# Fitting a nanobody to a VHS domain

How can a binder cover greasy side chains while satisfying the charged groups beside them? This largely helical site on a VHS domain protein from Rhabditida mixes tryptophan, leucine and methionine with aspartates, which need hydrogen-bond partners once shielded from water.

Target sequence: MGLFGDSASPFDEYIEKVTAEHLTAENWAMILDVCDRVNSDPRAPKNALLSIRKRLNHRDPHVVLLALSVLDSCWSNCGPAFRKEVSSASFISELQSKAVHVSRFAVFFQSFYLSCG

Starting nanobody: QVQLQESGGGLVQAGGSLRLSCAASGSTNSKNARGWYRQAPGKLRELVAAISQGGNTKYADSVKGRFTISRDNAKNTVYLQMNSLKAEDTAVYYCNAYVGVGGRGYDYWGQGTQVTVSS

Here is the predicted structure of the unmutated complex.
Amino acid sequence: MGLFGDSASPFDEYIEKVTAEHLTAENWAMILDVCDRVNSDPRAPKNALLSIRKRLNHRDPHVVLLALSVLDSCWSNCGPAFRKEVSSASFISELQSKAVHVSRFAVFFQSFYLSCG
Amino acid sequence: QVQLQESGGGLVQAGGSLRLSCAASGSTNSKNARGWYRQAPGKLRELVAAISQGGNTKYADSVKGRFTISRDNAKNTVYLQMNSLKAEDTAVYYCNAYVGVGGRGYDYWGQGTQVTVSS
């Protein structure tokens, strides 16, 4: 009941649109626009990640795959501020936990956190 | 309110080059992200290239090193330079723009331009 008020993010509506269940493929124009908006506000990296995390927890695998594409794009394009948020111990642990059970998270984790090492 | 018009498609021999253009008309903003997608018969529409307002790009793996997306803000036009063309590049190419603020924008698509690569 209070969940939406406490965890609301200005990115929620936008991230939901770019990860909508009815999309058959990524809309890269919209995804890259997310990246530009993340780069425009010092609070945006944390808020965008909050919104992306909600979609990563969605039960529909198509939504999760789209959210991984958004996360990947933001990692690549949103500079050190976003990468710092994604590199937090709590987020890495959350993603590792998902990677044990879901192969698409394992592939993402390998490519982003282990490829450099 | 916004119209996207592709041009520059046609028939070209393998190994050749072609430059596609996507002109926007109406009250579009050249600052929005733009993209090129393609669809061959019997296949799903796929990304070719996209470019953000901030200059970030995304290319499909199959076109990296051969295709280049660019834009001319003065002409409100986005280009796709296609080099070393292959038969597998044959498709209808569509340009796309997302115009709006936050989650309340609209997707705009052009009508498409045919590219046919002959051997």

All structures and outcomes here are computed, and none has been checked by experiment. Numbering runs sequentially along each chain, without an antibody scheme. Each round changes the incumbent, the best nanobody so far.

## Round 1

Binder Ser52, in CDR2, rests against target Leu32 and hydrogen-bonds to target Asp36. Does Ser52 to Asp make the binder less effective?

Result: Yes, far less effective in the prediction, and the incumbent stays. No reliable binding arrangement emerges. Aspartate probably repels target Asp36, and it lacks serine's hydrogen-bond donor.

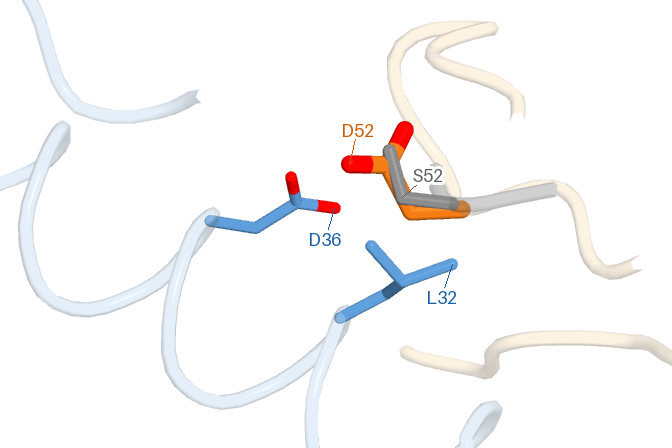
Ser52 to Asp overlaid on the earlier pose, with the old side chain gray, the new one orange, and target Leu32 and Asp36 blue. Each close-up shows one of several predicted models, with close polar atoms joined by dashes; the text goes by what most predictions agree on, which may be fewer bonds.

## Round 2

Is binding impaired by Ser52 to Pro, at the same contact with target Leu32 and Asp36?

Result: Yes, predicted binding is severely impaired, and the change is dropped. The binder's placement becomes uncertain. Proline has no hydroxyl and may also distort the loop.

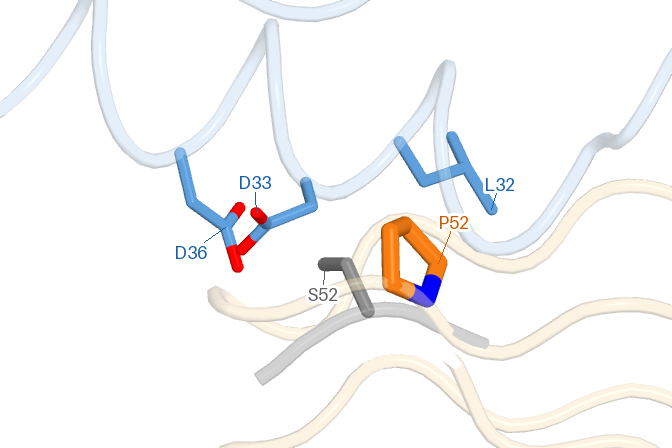
Ser52 to Pro overlaid on the earlier pose, beside target Leu32, Asp33 and Asp36.

## Round 3

In CDR3, Tyr98 lies against target Tyr14 and Met30, while Gly102 grazes target Tyr14 and Arg37. Do Tyr98 to Phe and Gly102 to Val leave binding intact?

Result: No, modelled binding weakens, and neither is kept. Phe98 contacts target Ala29 and Met30, and Val102 finds no lasting partner. The cost could come from the missing hydroxyl or a stiffer loop.

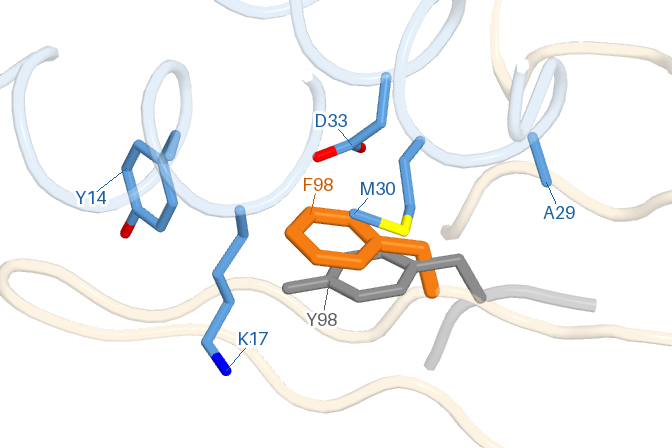
Tyr98 to Phe among target Tyr14, Lys17, Ala29, Met30 and Asp33.

## Round 4

The changes are Gln53 to Ser, Lys58 to Tyr, Val101 to Thr and Arg104 to Lys. In CDR2, the Gln53 backbone hydrogen-bonds to target Asp36, and Lys58 leans on target Trp28. In CDR3, Val101 brushes target Arg37, and Arg104 forms a salt bridge with target Glu13. Would binding be weaker or stronger?

Result: Much weaker, by prediction, so the incumbent stands. With no dependable complex to inspect, the loss cannot be traced to any one change.

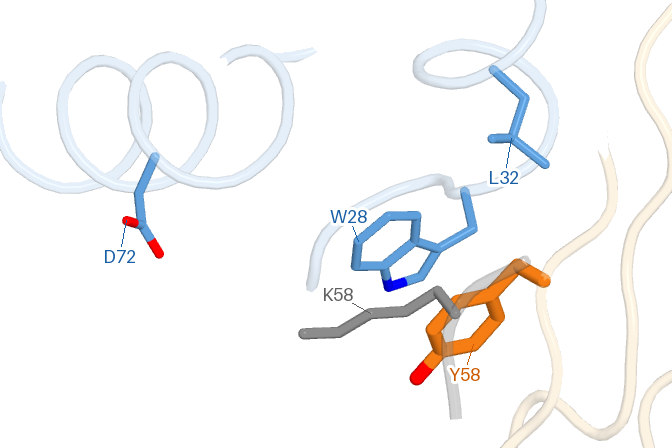
Lys58 to Tyr with target Trp28, Leu32 and Asp72.

## Round 5

Binder Ala50, in CDR2, lightly touches target Trp28 and Leu32, near where Ser52 meets target Leu32 and Asp36. Is Ala50 to Pro with Ser52 to Leu a gain or a loss?

Result: A large predicted loss, and the pair is discarded. No convincing fit is found. Proline may disturb the backbone, and leucine cannot replace serine's hydrogen bond.

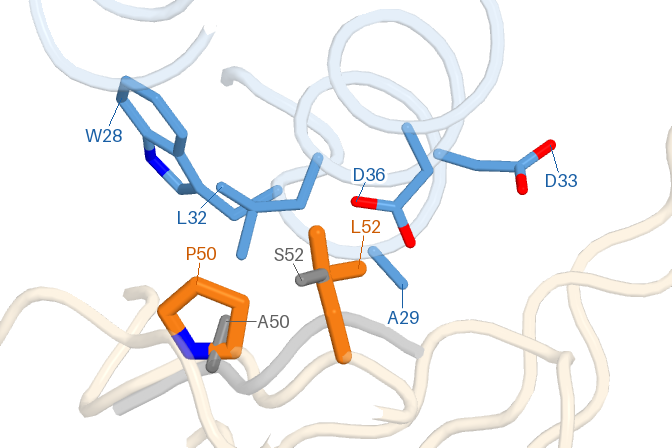
Ala50 to Pro and Ser52 to Leu overlaid on the earlier pose, near target Trp28, Leu32 and Asp36.

## Round 6

The same binder positions, facing target Trp28, Leu32 and Asp36, now take Ala50 to Tyr and Ser52 to Leu. Should this count as a gain of binding?

Result: No, computed binding falls sharply, and the incumbent remains. The binder has no trustworthy placement. Both replacements are bulkier, so crowding is plausible, though neither is tested alone.

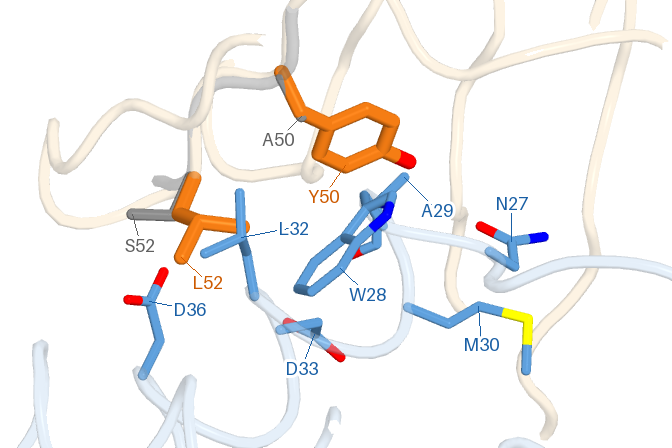
Ala50 to Tyr and Ser52 to Leu overlaid on the earlier pose, near target Trp28, Ala29, Leu32 and Asp36.

## Round 7

This round combines Ser52 to Glu, Asn56 to Asp, Gly102 to Ile and Asp107 to Asn. In CDR2, Ser52 bonds to target Asp36 and Asn56 contacts target Asn77. In CDR3, Gly102 skims target Tyr14 and Arg37, and Asp107 hydrogen-bonds to target Asn27. Does the binder become less effective?

Result: Yes, it is predicted to be far less effective, and nothing carries forward. The complex is poorly defined, perhaps because the new carboxylates would sit near target Asp36.

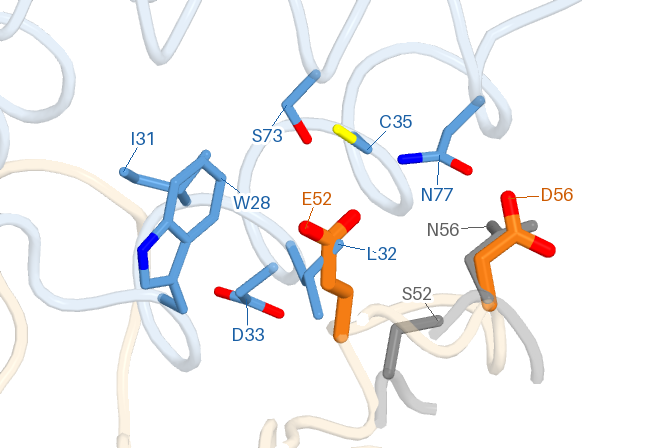
Ser52 to Glu and Asn56 to Asp overlaid on the earlier pose, near target Leu32, Asp33, Cys35 and Asn77.

## Round 8

Ser52 to Arg places a positive charge where serine meets target Leu32 and Asp36. Is binding impaired?

Result: Yes, heavily in the model, so serine stays. No reliable fit appears despite the complementary charge, which suggests that arginine is too large for this spot.

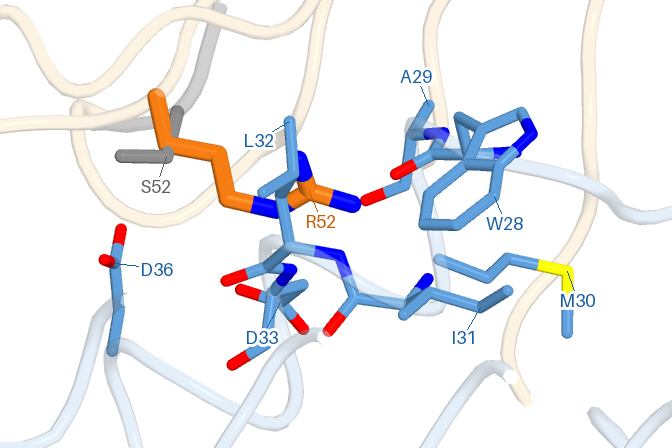
Ser52 to Arg overlaid on the earlier pose, near target Leu32, Asp33 and Asp36.

## Round 9

Binder Ile51, in CDR2, grazes target Leu32. Ser52 meets target Leu32 and Asp36, Asn56 meets target Asn77, and Tyr98 meets target Tyr14 and Met30. Do Ile51 to Arg, Ser52 to Asn, Asn56 to Gly and Tyr98 to Phe leave binding intact?

Result: No, predicted binding declines, and the set is dropped. Asn52 keeps serine's partners and adds a hydrogen bond to the target Leu32 backbone, so a compact, neutral donor seems able to fit. Phe98 contacts target Tyr14, Ala29, Met30 and Asp33, and binder Ala33 also reaches target Asp33. Arg51 and Gly56 make only glancing contact. These contacts do not clearly explain the decline.

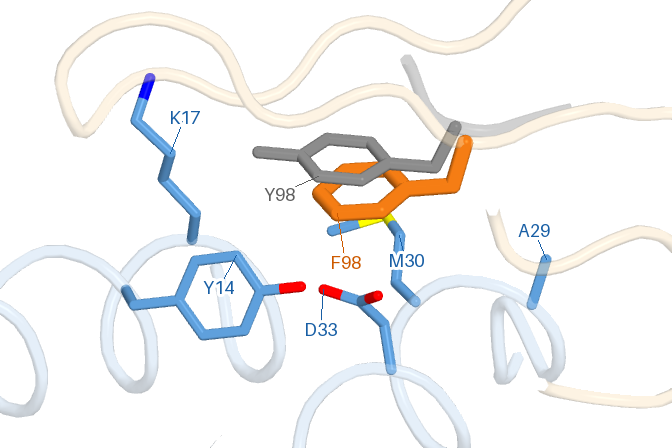
Tyr98 to Phe with target Tyr14, Ala29, Met30 and Asp33.

## Round 10

Binder Gly54, in CDR2, hydrogen-bonds through its backbone to target Asp36. Would the Gly54 to Ser variant bind more weakly or more strongly?

Result: More strongly, by prediction, and it becomes the incumbent. Ser54 keeps the backbone bond and adds a side-chain hydrogen bond to target Asp36, probably satisfying that carboxylate more fully.

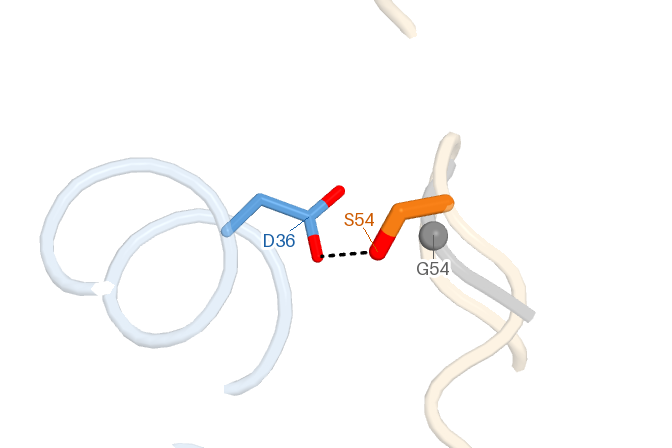
Gly54 to Ser beside target Asp36.

## Round 11

Binder Ala33, in CDR1, sits against target Ala29, and Ser52 against target Leu32 and Asp36. Gly102 brushes target Tyr14, Asp33 and Arg37, while the neighbouring Gly103 backbone bonds to target Lys17. Are Ala33 to Val, Ser52 to Arg, Gly102 to Ala and Gly103 to Asp together a gain or a loss?

Result: A large computed loss, leaving the incumbent in place. The binding geometry is uncertain. Arg52 could suffice to explain this, given round 8, though the others may contribute.

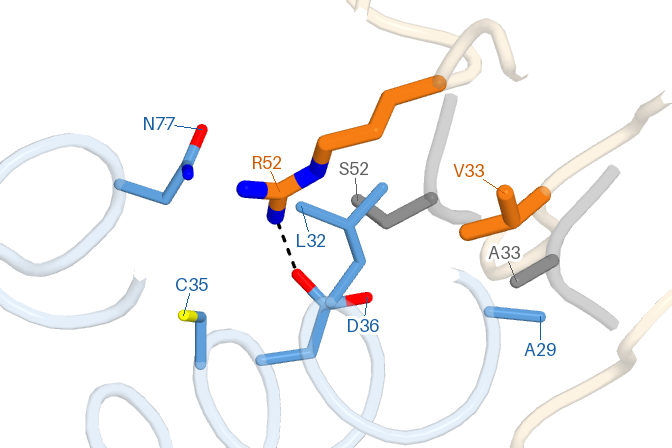
Ser52 to Arg and Ala33 to Val near target Ala29, Leu32 and Asp36.

## Round 12

Binder Asn56 now hydrogen-bonds to target Asp36 as well as touching target Asn77. In CDR3, the Gly105 backbone bonds to target Lys17. Should Asn56 to Leu with Gly105 to Asp count as a gain of binding?

Result: Yes, a predicted gain, and both changes join the incumbent. Leu56 nestles against target Cys35 and Asn77, and Asp105 against target Lys17. The old hydrogen bonds at both positions disappear, as does the bond from binder Gly103 to that lysine. Nonpolar packing and charge attraction may outweigh these losses, but their shares cannot be separated.

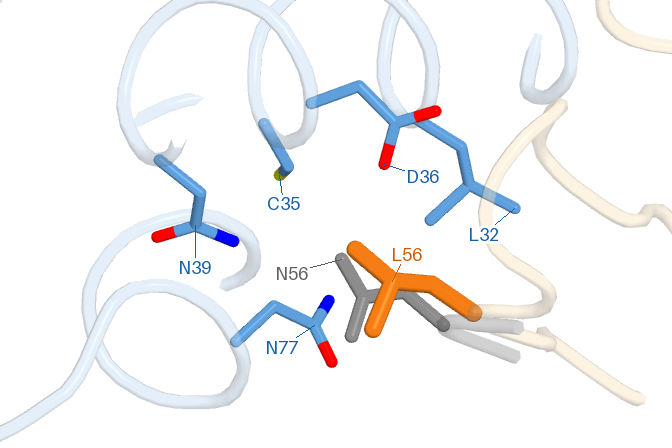
Asn56 to Leu near target Cys35, Asp36 and Asn77.

## Round 13

Binder Leu56 covers target Cys35 and Asn77, while Tyr98 now lies across target Ala29, Met30 and Asp33. Do Leu56 to Asp and Tyr98 to Gly make the binder less effective?

Result: Yes, much less effective as modelled, and neither is retained. No credible complex emerges. Likely causes are the loss of packing surface in both loops and a new negative charge near target Asp36.

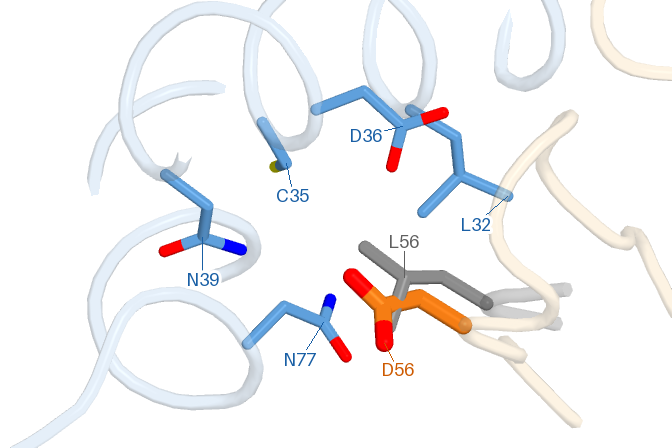
Leu56 to Asp near target Leu32, Cys35, Asp36 and Asn77.

## Round 14

In CDR1, Ala33 contacts target Ala29, which binder Arg34 only grazes. Ser54 bonds to target Asp36 through backbone and side chain, and Gly100 in CDR3 has no consistent partner. Is binding impaired by Ala33 to Ser, Arg34 to Trp, Ser54 to Lys and Gly100 to Val?

Result: Not at all; predicted binding is enhanced, and the whole set carries forward. Lys54 keeps the backbone bond and lies against target Asp36, where its charge may help. Ser33 and Trp34 repeat their predecessors' contacts, and Val100 just reaches target Asp33 and Arg37. No single change can be credited.

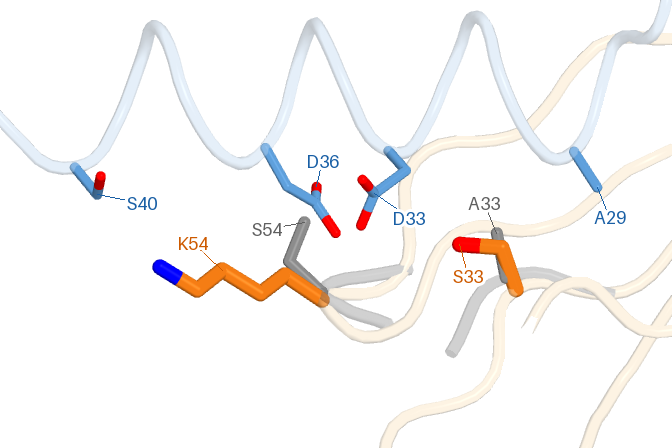
Ser54 to Lys and Ala33 to Ser with target Ala29, Asp33, Asp36 and Ser40.

## Round 15

Binder Trp34 skims target Ala29, and the Gln53 backbone bonds to target Asp36. Lys58 rests on target Trp28, and Asp107 bonds to target Asn27. Do Trp34 to Arg, Gln53 to Ala, Lys58 to Tyr and Asp107 to Asn leave binding intact?

Result: No, computed binding weakens, and the incumbent holds. Ala53 and Tyr58 preserve the old contacts, but Arg34 has no stable one and Asn107 only brushes target Asn27. Binder Gly103 regains its bond to target Lys17, while framework Tyr37 loses a hydrogen bond to the target Trp28 backbone. A subtle shift in seating may be responsible.

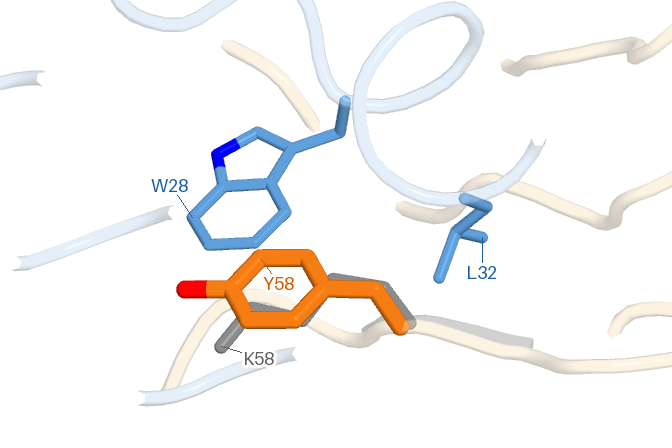
Lys58 to Tyr beside target Trp28 and Leu32.

## Round 16

Asp107 to Leu replaces the CDR3 side chain that hydrogen-bonds to target Asn27. Would binding be weaker or stronger?

Result: Probably neither; the predictions are roughly equal, and the incumbent keeps Asp107. Leu107 rests against target Asn27, suggesting that the hydrogen bond contributes little or that packing can replace it.

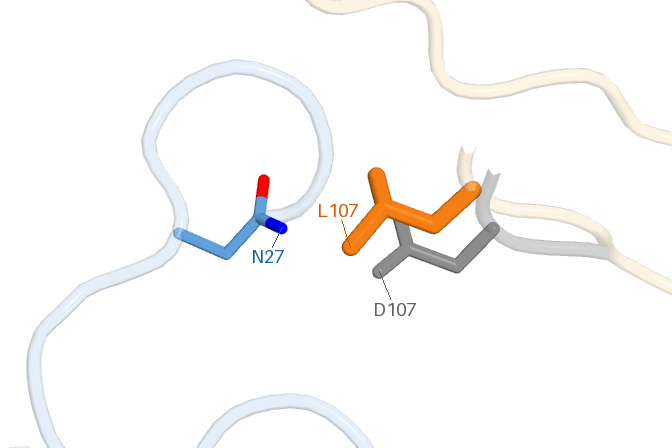
Asp107 to Leu beside target Asn27.

## The final design and what the target wants

The best design comes from round 14, with predicted binding far better than the start and a confidently modelled interface. Its net changes are Ala33 to Ser, Arg34 to Trp, Gly54 to Lys, Asn56 to Leu, Gly100 to Val and Gly105 to Asp.

Final sequence: QVQLQESGGGLVQAGGSLRLSCAASGSTNSKNSWGWYRQAPGKLRELVAAISQKGLTKYADSVKGRFTISRDNAKNTVYLQMNSLKAEDTAVYYCNAYVVVGGRDYDYWGQGTQVTVSS

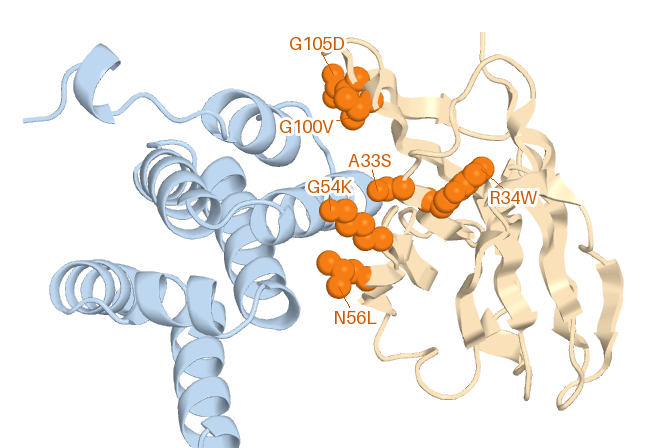
The final complex, with the target pale blue, the binder pale orange, and side chains that differ from the start as orange spheres.

The predictions favor a CDR2 that surrounds target Asp36 with hydrogen-bond donors: the small hydroxyl side chain of Ser52 and the backbone at binder positions 53 and 54. At position 54, serine helps by itself, and lysine belongs to the best combination.

Around this polar centre, they favor side chains that offer nonpolar surface. Binder Leu47, Ala50 and Lys58 cover target Trp28, whose backbone bonds to binder Tyr37. Leu56 meets target Cys35 and Asn77, a small residue at binder position 33 meets target Ala29, and Tyr98 spans target Ala29, Met30 and Asp33. The acidic Asp105 forms a salt bridge with target Lys17 in the final model, while binder position 107 accepts aspartate or leucine.

Above all, the predictions disfavor charge, bulk or proline at binder position 52. Acid at 56, tyrosine at 58, and replacements for Ala50, Tyr98 or Gly102 also warrant caution, although that evidence comes only from combined changes.